Editing a nanobody against subtilisin inhibitor 1

A protein surface that mixes charged and nonpolar groups poses an awkward problem. Covering its nonpolar parts releases ordered water, but any charge buried along with them needs a new partner. The site considered here, on subtilisin inhibitor 1 from flowering plants, is such a surface, with glutamates, an aspartate and an arginine lying among prolines, valines and a tyrosine.

Target sequence: MAENQQTQSSENQHDELTNSVPVLPRAYGVLLGSTKTEWPECVGLTPDEAEKKIKEDMPRVQIQVVQPNSFVTMDFNKGRVRLYLDASGKVERPPRIG

Starting nanobody: QVQLQESGGGLVQPGGSLRLSCAASGFTFSDYALRWYRQAPGEEREFVAFIYYDGDTKNYADSVKGRFTISRDNGKNTLYLQMNSLKPEDTAVYFCVALGPGRPDSWGQGTQVTVSS

In silico complex, binder last:
């Protein structure tokens, strides 16, 4: 079951609208052709494995590991990638910059 | 509204095969990444497999690699899980999940797979 955190702030859905606009991270990275913004290959990996893969592309990245049901700030940070974990400790959705 | 309905579960002997389907409606299927999860009685839900929008980027839990294959048919709005060489440890309710970055994840109701002699 997807975890619902309390209000606000970033309940696994940083609310980039998929109903009104194209999925921004995927479309943005593809259209620019030069900068990766999403790591779908990390889904199902441990946080350590995911961090290693992301750092191959962004060596100075700040990794924030987010446990199930934890709150995160609603800011955008170009130097950060959050790893949302499922209950078994594996990355549950494609990591992305923000 | 996003709707997901799993099917294809059942009782099978160890070493057997099943193919699960997840029929989707109420959204543009090709814009969504998709997952299979499973949950055995008394346990936490466990990641099984992931497939990205492109149909080519896939990943699997270690416990199922080499035995399970995830695929999608965007023309039929259907996600599949081919499960081969089934083991008693694969007994669980299997859920499909649609992942959208701007929306809450959507879950199906699940289909039971039982592997027993």
């Amino acid at each position: 079951m997807a975890e619902n955190q309390q209000t606000q702030s970033s309940e696994n859905q940083h609310d980039e609208l998929t109903n009104s606009v194209p999925v921004l991270p995927r479309a943005y990275g593809v259209l620019l052709g030069s900068t990766k913004t999403e790591w779908p290959e990390c889904v199902g990996l441990t946080p350590d494995e995911a961090e290693k893969k992301i750092k191959e592309d962004m060596p100075r990245v700040q990794i924030q590991v987010v446990q199930p049901n934890s709150f995160v700030t609603m800011d955008f940070n170009k130097g950060r990638v959050r790893l949302y974990l499922d209950a078994s400790g594996k990355v549950e959705r494609p990591p992305r910059i923000g | 509204q996003v709707q997901l309905q799993e099917s294809g579960g059942g009782l099978v002997q160890p070493g057997g095969s099943l193919r699960l389907s997840c029929a989707a409606s109420g959204f543009t299927f090709s814009d969504y990444a998709l997952r299979w999860y499973r949950q055995a009685p008394g346990e936490e839900r466990e990641f099984v497999a992931f497939i990205y929008y492109d149909g080519d980027t896939k990943n699997y839990a270690d416990s199922v690699k080499g035995r399970f294959t995830i695929s999608r048919d965007n023309g039929k709005n259907t996600l599949y899980l081919q499960m081969n060489s089934l083991k008693p440890e694969d007994t669980a309710v299997y859920f499909c999940v649609a992942l959208g970055p701007g929306r809450p994840d959507s879950w199906g109701q699940g289909t039971q797979v039982t592997v027993s002699s």

Every structure and binding outcome here is computed, and nothing has been measured. Residues are numbered sequentially along each chain, not by an antibody scheme, and CDR1, CDR2 and CDR3 are the nanobody's three variable loops. Each round edits the running best, initially the starting nanobody, which has no reliable placement on the target.

Round 1. Ala33Asp puts a negative charge in the binder's CDR1, replacing an alanine whose contacts are unknown. This binder is predicted to bind more weakly than the running best. It too lacks a dependable placement, so no contact explains the loss, and Ala33 stays.

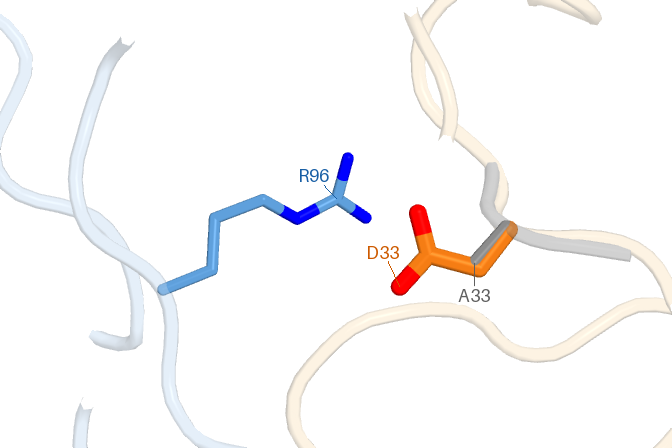
Ala33Asp and target Arg96, with the old binder laid onto the new pose, the old side chain gray, the new one orange and target residues blue. Each close-up shows one of several predicted models, with close polar atoms joined by dashes; the text follows the consensus of the predictions, so the two can differ.

Round 2. Gly102Ser gives a small hydroxyl-bearing side chain to a CDR3 position that has no assignable contacts yet. The edit improves predicted binding and enters the running best. The nanobody now takes a definite position, although Ser102 only grazes target Arg93. Serine allows fewer backbone shapes than glycine, so the benefit may come from steadying the loop.

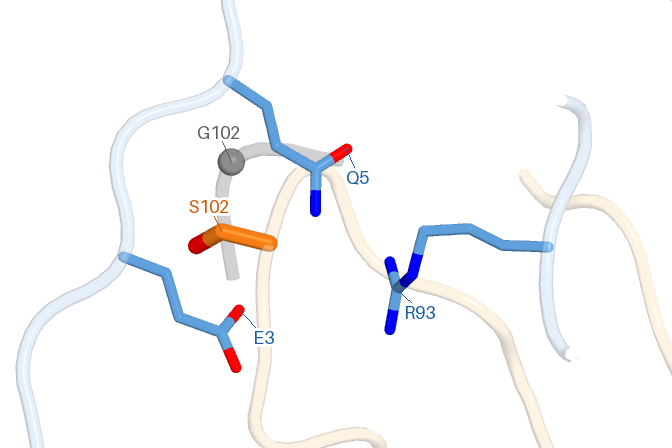
Gly102Ser with target Glu3, Gln5 and Arg93, the old binder laid onto the new pose.

Round 3. Arg103Gln removes a charge from CDR3. The arginine hydrogen-bonds to the backbone of target Gln67 and Leu85, lies against Tyr84 and forms a salt bridge with Glu92, while sitting near the like charge of Arg93. Under this variant, interaction with the target is expected to be disfavoured. Gln103 merely brushes Arg93, the binder shifts, and its Gly100 backbone loses a hydrogen bond to Arg93. Relief from repulsion apparently cannot repay the lost contacts, and Arg103 stays.

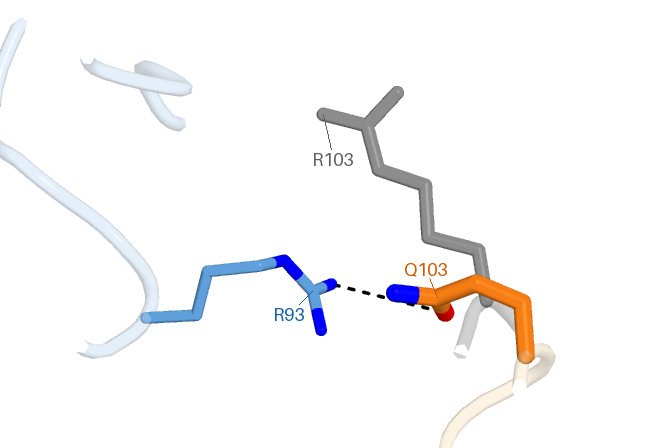
Arg103Gln with target Arg93, the old binder laid onto the new pose.

Round 4. Tyr52Val shortens a CDR2 residue that hydrogen-bonds to target Glu38 and rests on Pro40 and Pro94. If you make this edit, predicted binding goes down, so it is dropped. The variant cannot be placed reliably. Valine has neither a hydroxyl to offer the glutamate nor a flat ring to lay against the prolines, and either absence could matter.

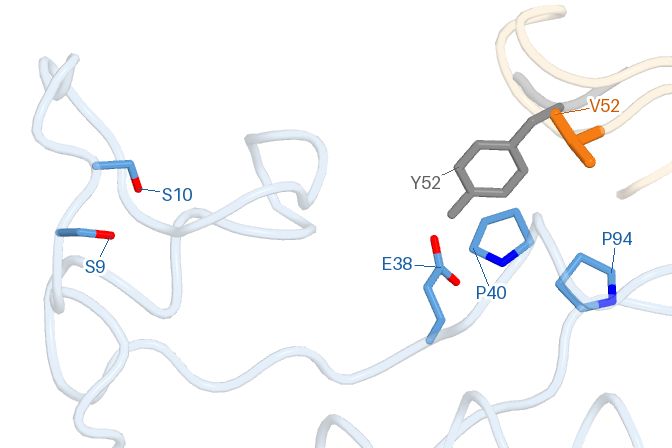
Tyr52Val with target residues including Glu38, Pro40 and Pro94.

Round 5. Tyr53Glu makes the next CDR2 position acidic, where the tyrosine only skims target Glu38. This binder is predicted to bind far more weakly than the running best, and its position becomes uncertain. So light a contact hardly explains so large a loss. Repulsion from Glu38 is plausible, as is a role for the tyrosine in shaping the loop. Tyr53 is kept.

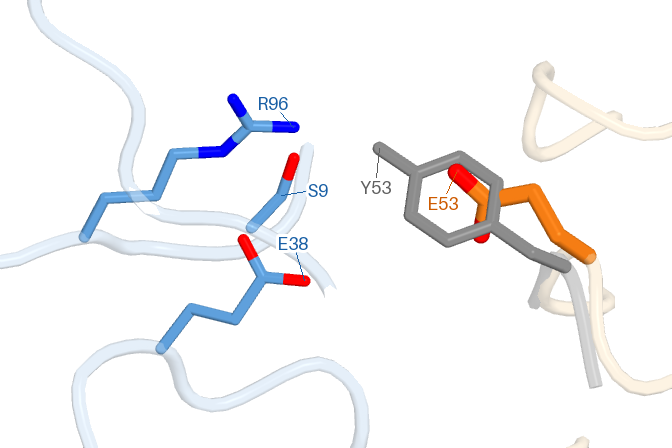
Tyr53Glu laid onto the earlier pose, with target Ser9, Glu38 and Arg96.

Round 6. Asp105Gln neutralises a CDR3 aspartate that forms a salt bridge with target Arg93 but also lies near the negative Glu92. The edit weakens modelled binding and leaves no trustworthy arrangement of the complex. The attraction seems to be worth more than the repulsion costs, so Asp105 remains. Before removing a charge, consider all of its neighbours.

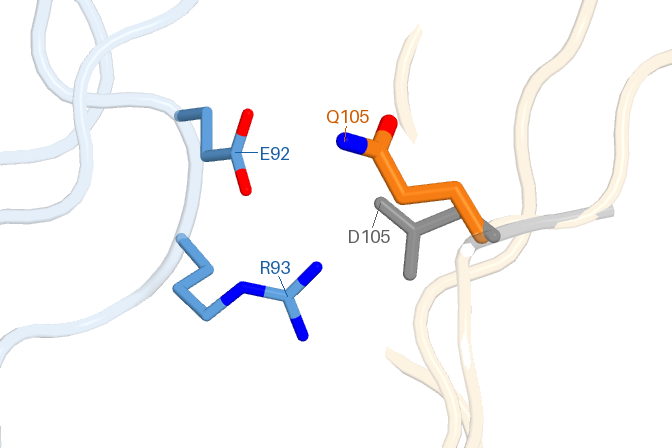
Asp105Gln laid onto the earlier pose, with target Glu92 and Arg93.

Round 7. Thr57Pro + Pro101Ala adds a proline to CDR2 and takes one from CDR3. Thr57 sits against target Pro40, and Pro101 makes glancing contact with target Arg93. Under this variant, interaction is expected to be strongly disfavoured, and no clear placement emerges. Proline restricts the backbone and lacks an amide hydrogen, so either edit could reshape its loop. Their effects cannot be separated, and neither is kept.

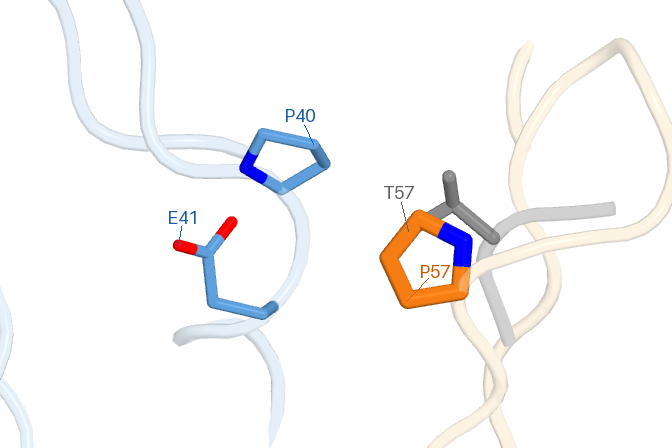
Thr57Pro with target Pro40 and Glu41.

Round 8. Phe50Gly + Tyr52Trp alters two CDR2 rings. Phe50 covers target Pro40, Val43 and Pro94, while Tyr52 shares those prolines and bonds to Glu38. If you make both edits, predicted binding falls steeply, with no dependable contacts left to inspect. Glycine probably uncovers the nonpolar patch, and tryptophan may fit poorly in the tyrosine's place, but neither can be blamed alone. Both are discarded.

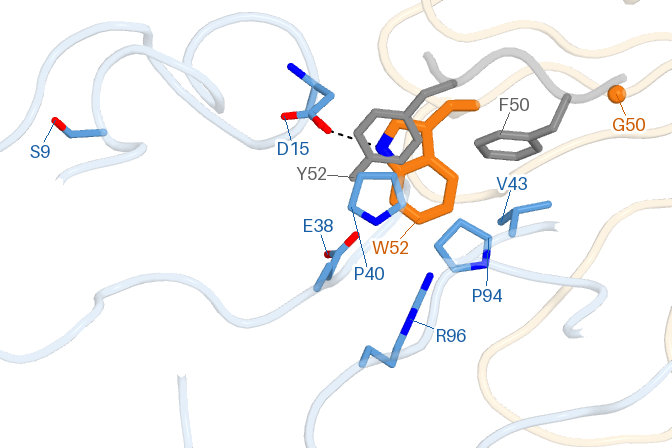
Phe50Gly + Tyr52Trp with target residues including Glu38, Pro40, Val43 and Pro94.

Round 9. Arg103Tyr puts a ring in place of the CDR3 arginine that reaches target Tyr84, Glu92 and the backbone of Gln67 and Leu85. This binder is computed to bind more weakly than the running best, and it finds no convincing position. Tyrosine could in principle stack on Tyr84, but it cannot form a salt bridge and probably misses the backbone bonds. The arginine is retained.

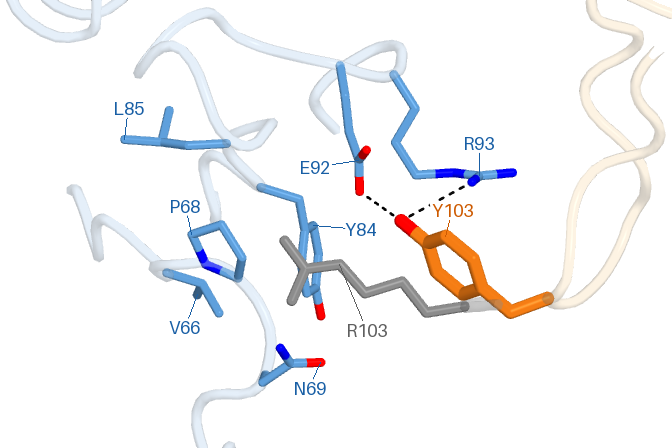
Arg103Tyr with target residues including Tyr84, Leu85, Glu92 and Arg93.

Round 10. Thr57Glu gives a longer, acidic side chain to the CDR2 position resting on target Pro40. The edit weakens predicted binding and is set aside. Glu57 still meets Pro40 and now lies against target Glu41 as well. That brings two acids together, which likely costs more than the added contact earns.

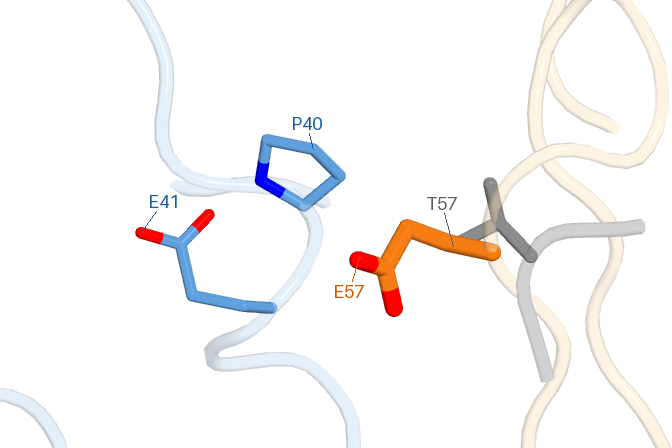
Thr57Glu with target Pro40 and Glu41.

Round 11. Leu99Phe enlarges a CDR3 residue that leans on target Arg93. Under this variant, interaction is predicted to be disfavoured, and the binder's placement is no longer clear. Aromatic rings often pair well with arginine, so the trouble may be shape, with a rigid ring fitting less well than branched leucine. Leu99 stays.

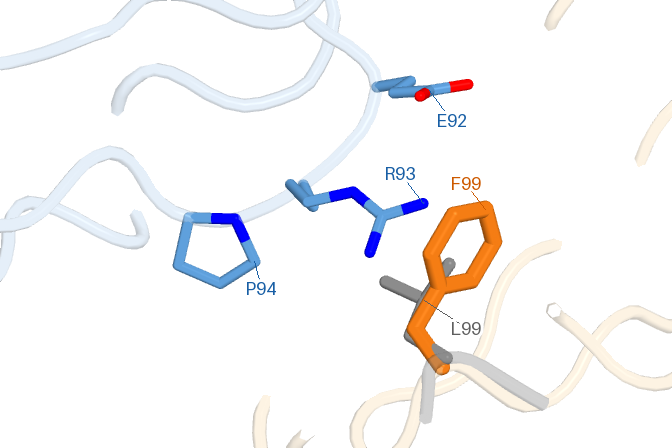
Leu99Phe with target Glu92, Arg93 and Pro94.

Round 12. Tyr52Val + Tyr53Phe replaces the adjacent CDR2 tyrosines, the first of which engages target Glu38, Pro40 and Pro94 while the second just reaches Glu38. If you make this pair, modelled binding drops sharply and no reliable complex results. The loss is larger than with Tyr52Val alone, suggesting that the Tyr53 hydroxyl matters, at least once Tyr52 is gone. Both tyrosines remain.

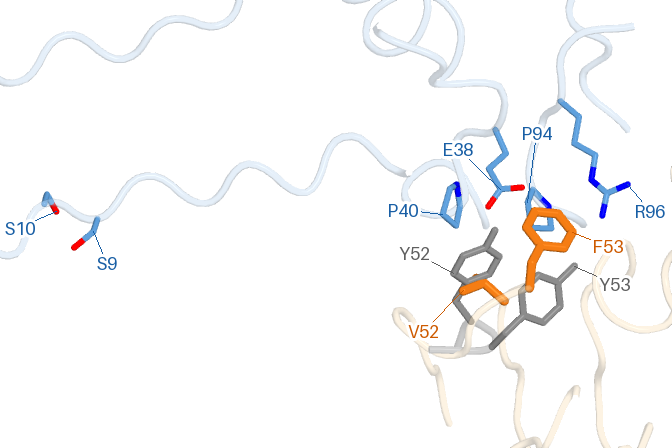
Tyr52Val + Tyr53Phe with target residues including Glu38, Pro40, Pro94 and Arg96.

Round 13. Asn59Leu exchanges a CDR2 amide, hydrogen-bonded to the backbone of target Val43, for a hydrocarbon of similar size. This binder is predicted to bind far more weakly than the running best, and it cannot be positioned with confidence. Leucine's side chain cannot make that bond and may leave a backbone group covered without a partner. Asn59 is kept.

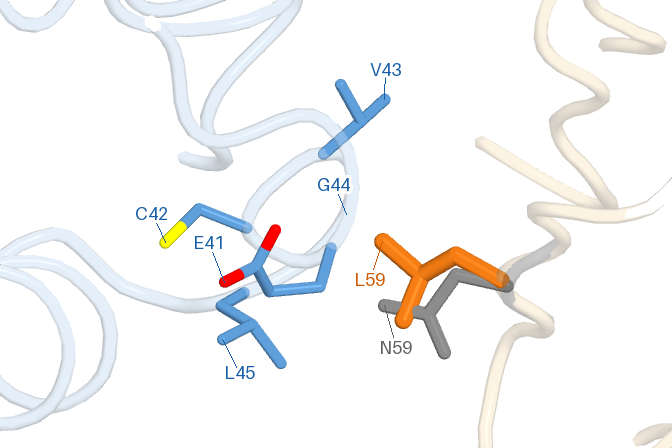
Asn59Leu laid onto the earlier pose, with target residues Glu41 through Leu45.

Round 14. Arg35Gln + Pro104Gly edits CDR1 and CDR3. Arg35 forms a salt bridge with target Asp86, lies against Glu92 and hydrogen-bonds to its backbone, whereas Pro104 has no lasting target contact. The pair improves predicted binding, and both edits join the running best. Gln35 keeps the backbone bond without the salt bridge, and Gly104 makes no steady contact. The binder shifts, so its Arg45 backbone gains a hydrogen bond to target Ser88, while its Arg103 loses the bonds to Gln67 and Leu85 and escapes the nearby charge of Arg93. A smaller residue at 35, a more flexible CDR3, or both may allow a better seating.

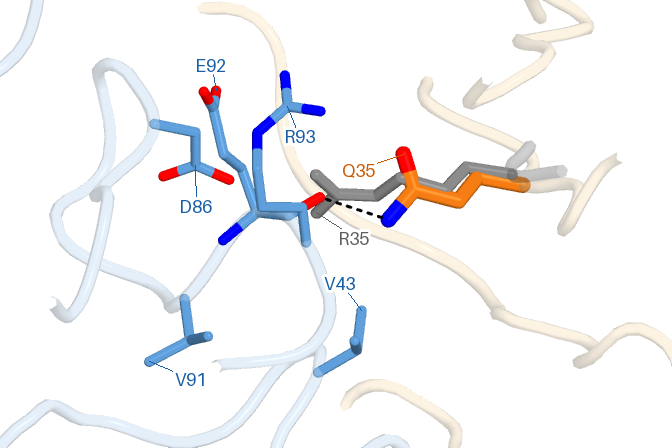
Arg35Gln with target residues including Asp86, Glu92 and Arg93.

Round 15. Gln35Arg + Tyr52Trp restores the CDR1 arginine and enlarges a CDR2 ring. Gln35 bonds to the backbone of target Glu92, and Tyr52 now lies against Glu38 and Pro40, still hydrogen-bonded to the former. Under this variant, interaction is expected to be heavily disfavoured, with no credible placement. Tryptophan also features in the large loss of round 8, which makes it suspect, but the returning arginine could contribute. Neither edit is kept.

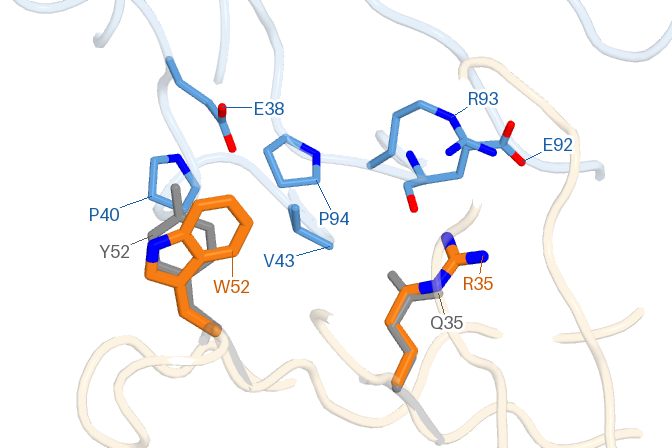
Gln35Arg + Tyr52Trp laid onto the earlier pose, with target residues including Glu38, Pro40 and Glu92.

Round 16. Arg103Ser shortens the CDR3 arginine, which at this stage simply rests on target Tyr84. If you make this edit, predicted binding goes down. Ser103 only brushes target Arg93 and appears too short to reach the tyrosine. Arg103 stays, and its length seems useful even without its earlier polar contacts.

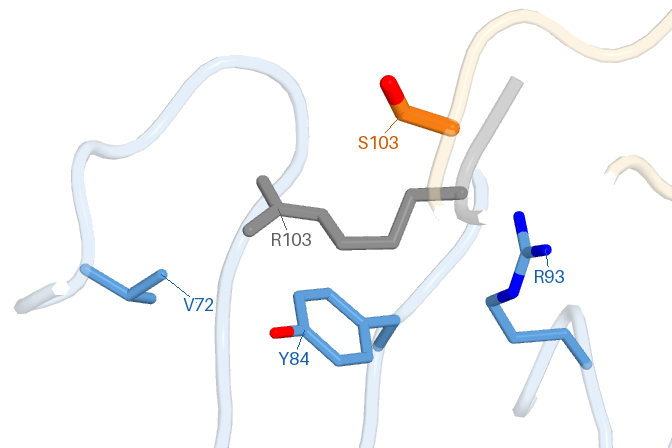
Arg103Ser with target Val72, Tyr84 and Arg93.

Round 17. Phe29Ile swaps one nonpolar residue for another at a CDR1 position with no persistent target contact. This binder is predicted to bind more strongly than the running best and takes its place. Ile29 has no steady contact either, so direct interactions do not explain the gain. A change in how CDR1 packs within the nanobody is one possibility.

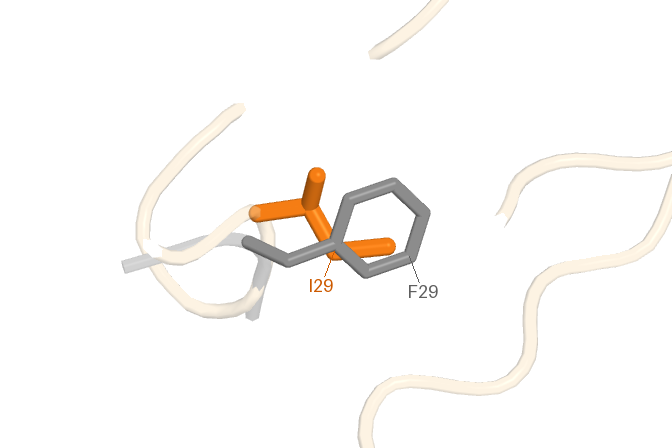
Phe29Ile, with no target residue close enough to be drawn.

Round 18. Leu99Lys puts a positive charge where the CDR3 leucine lies against target Arg93. The edit greatly weakens predicted binding and is dropped. The variant has no secure placement, but repulsion between lysine and arginine is a likely cause. Together with round 11, this suggests that both shape and charge matter here.

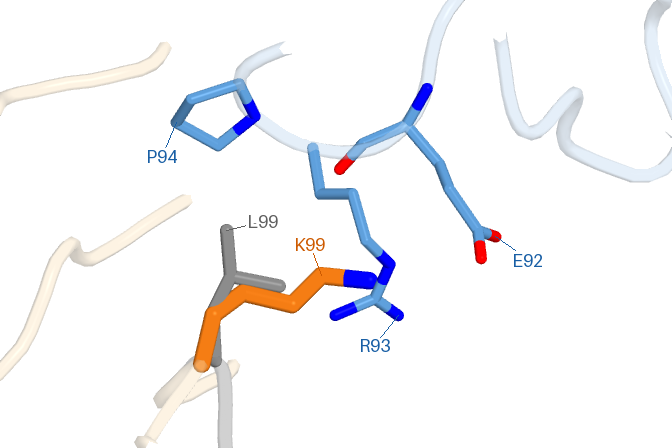
Leu99Lys laid onto the earlier pose, with target Glu92, Arg93 and Pro94.

The best design overall comes from round 17 and carries Phe29Ile + Arg35Gln + Gly102Ser + Pro104Gly. It is predicted to bind far better than the start, although confidence in its modelled interface is only moderate.

Final sequence: QVQLQESGGGLVQPGGSLRLSCAASGFTISDYALQWYRQAPGEEREFVAFIYYDGDTKNYADSVKGRFTISRDNGKNTLYLQMNSLKPEDTAVYFCVALGPSRGDSWGQGTQVTVSS

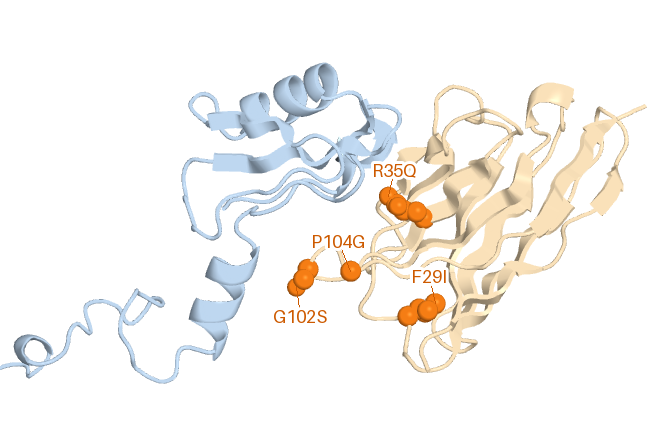
The whole final complex, with the target pale blue, the binder pale orange and side chains that differ from the start as orange spheres.

For this target, the predictions favour aromatic cover for the nonpolar patch, edged with hydrogen bonds. Binder Phe50 and Tyr52 lie over target Pro40 and Pro94, with Phe50 also reaching Val43 and Tyr52 bonding to Glu38. Tyrosine is preferred at binder position 53, and small, neutral threonine at 57. Amides suit the target's backbone, with binder Asn59 bonding to that of Glu41 and Val43, and Gln35 to that of Glu92. The framework adds contacts that no edit tests: binder Tyr37 with target Asp86, Phe47 with Val43 and Gly44, and the Arg45 backbone with Ser88.

Around target Arg93, the predictions favour a CDR3 with leucine at 99, aspartate at 105 for the salt bridge, and a long arginine at 103 that also reaches target Tyr84. They disfavour acids at binder positions 53 and 57 near the target's glutamates, lysine or phenylalanine at 99, and leucine in place of the amide at 59. On the whole, they favour preserving the main CDR2 and CDR3 contacts while adjusting residues that may influence how the loops present them.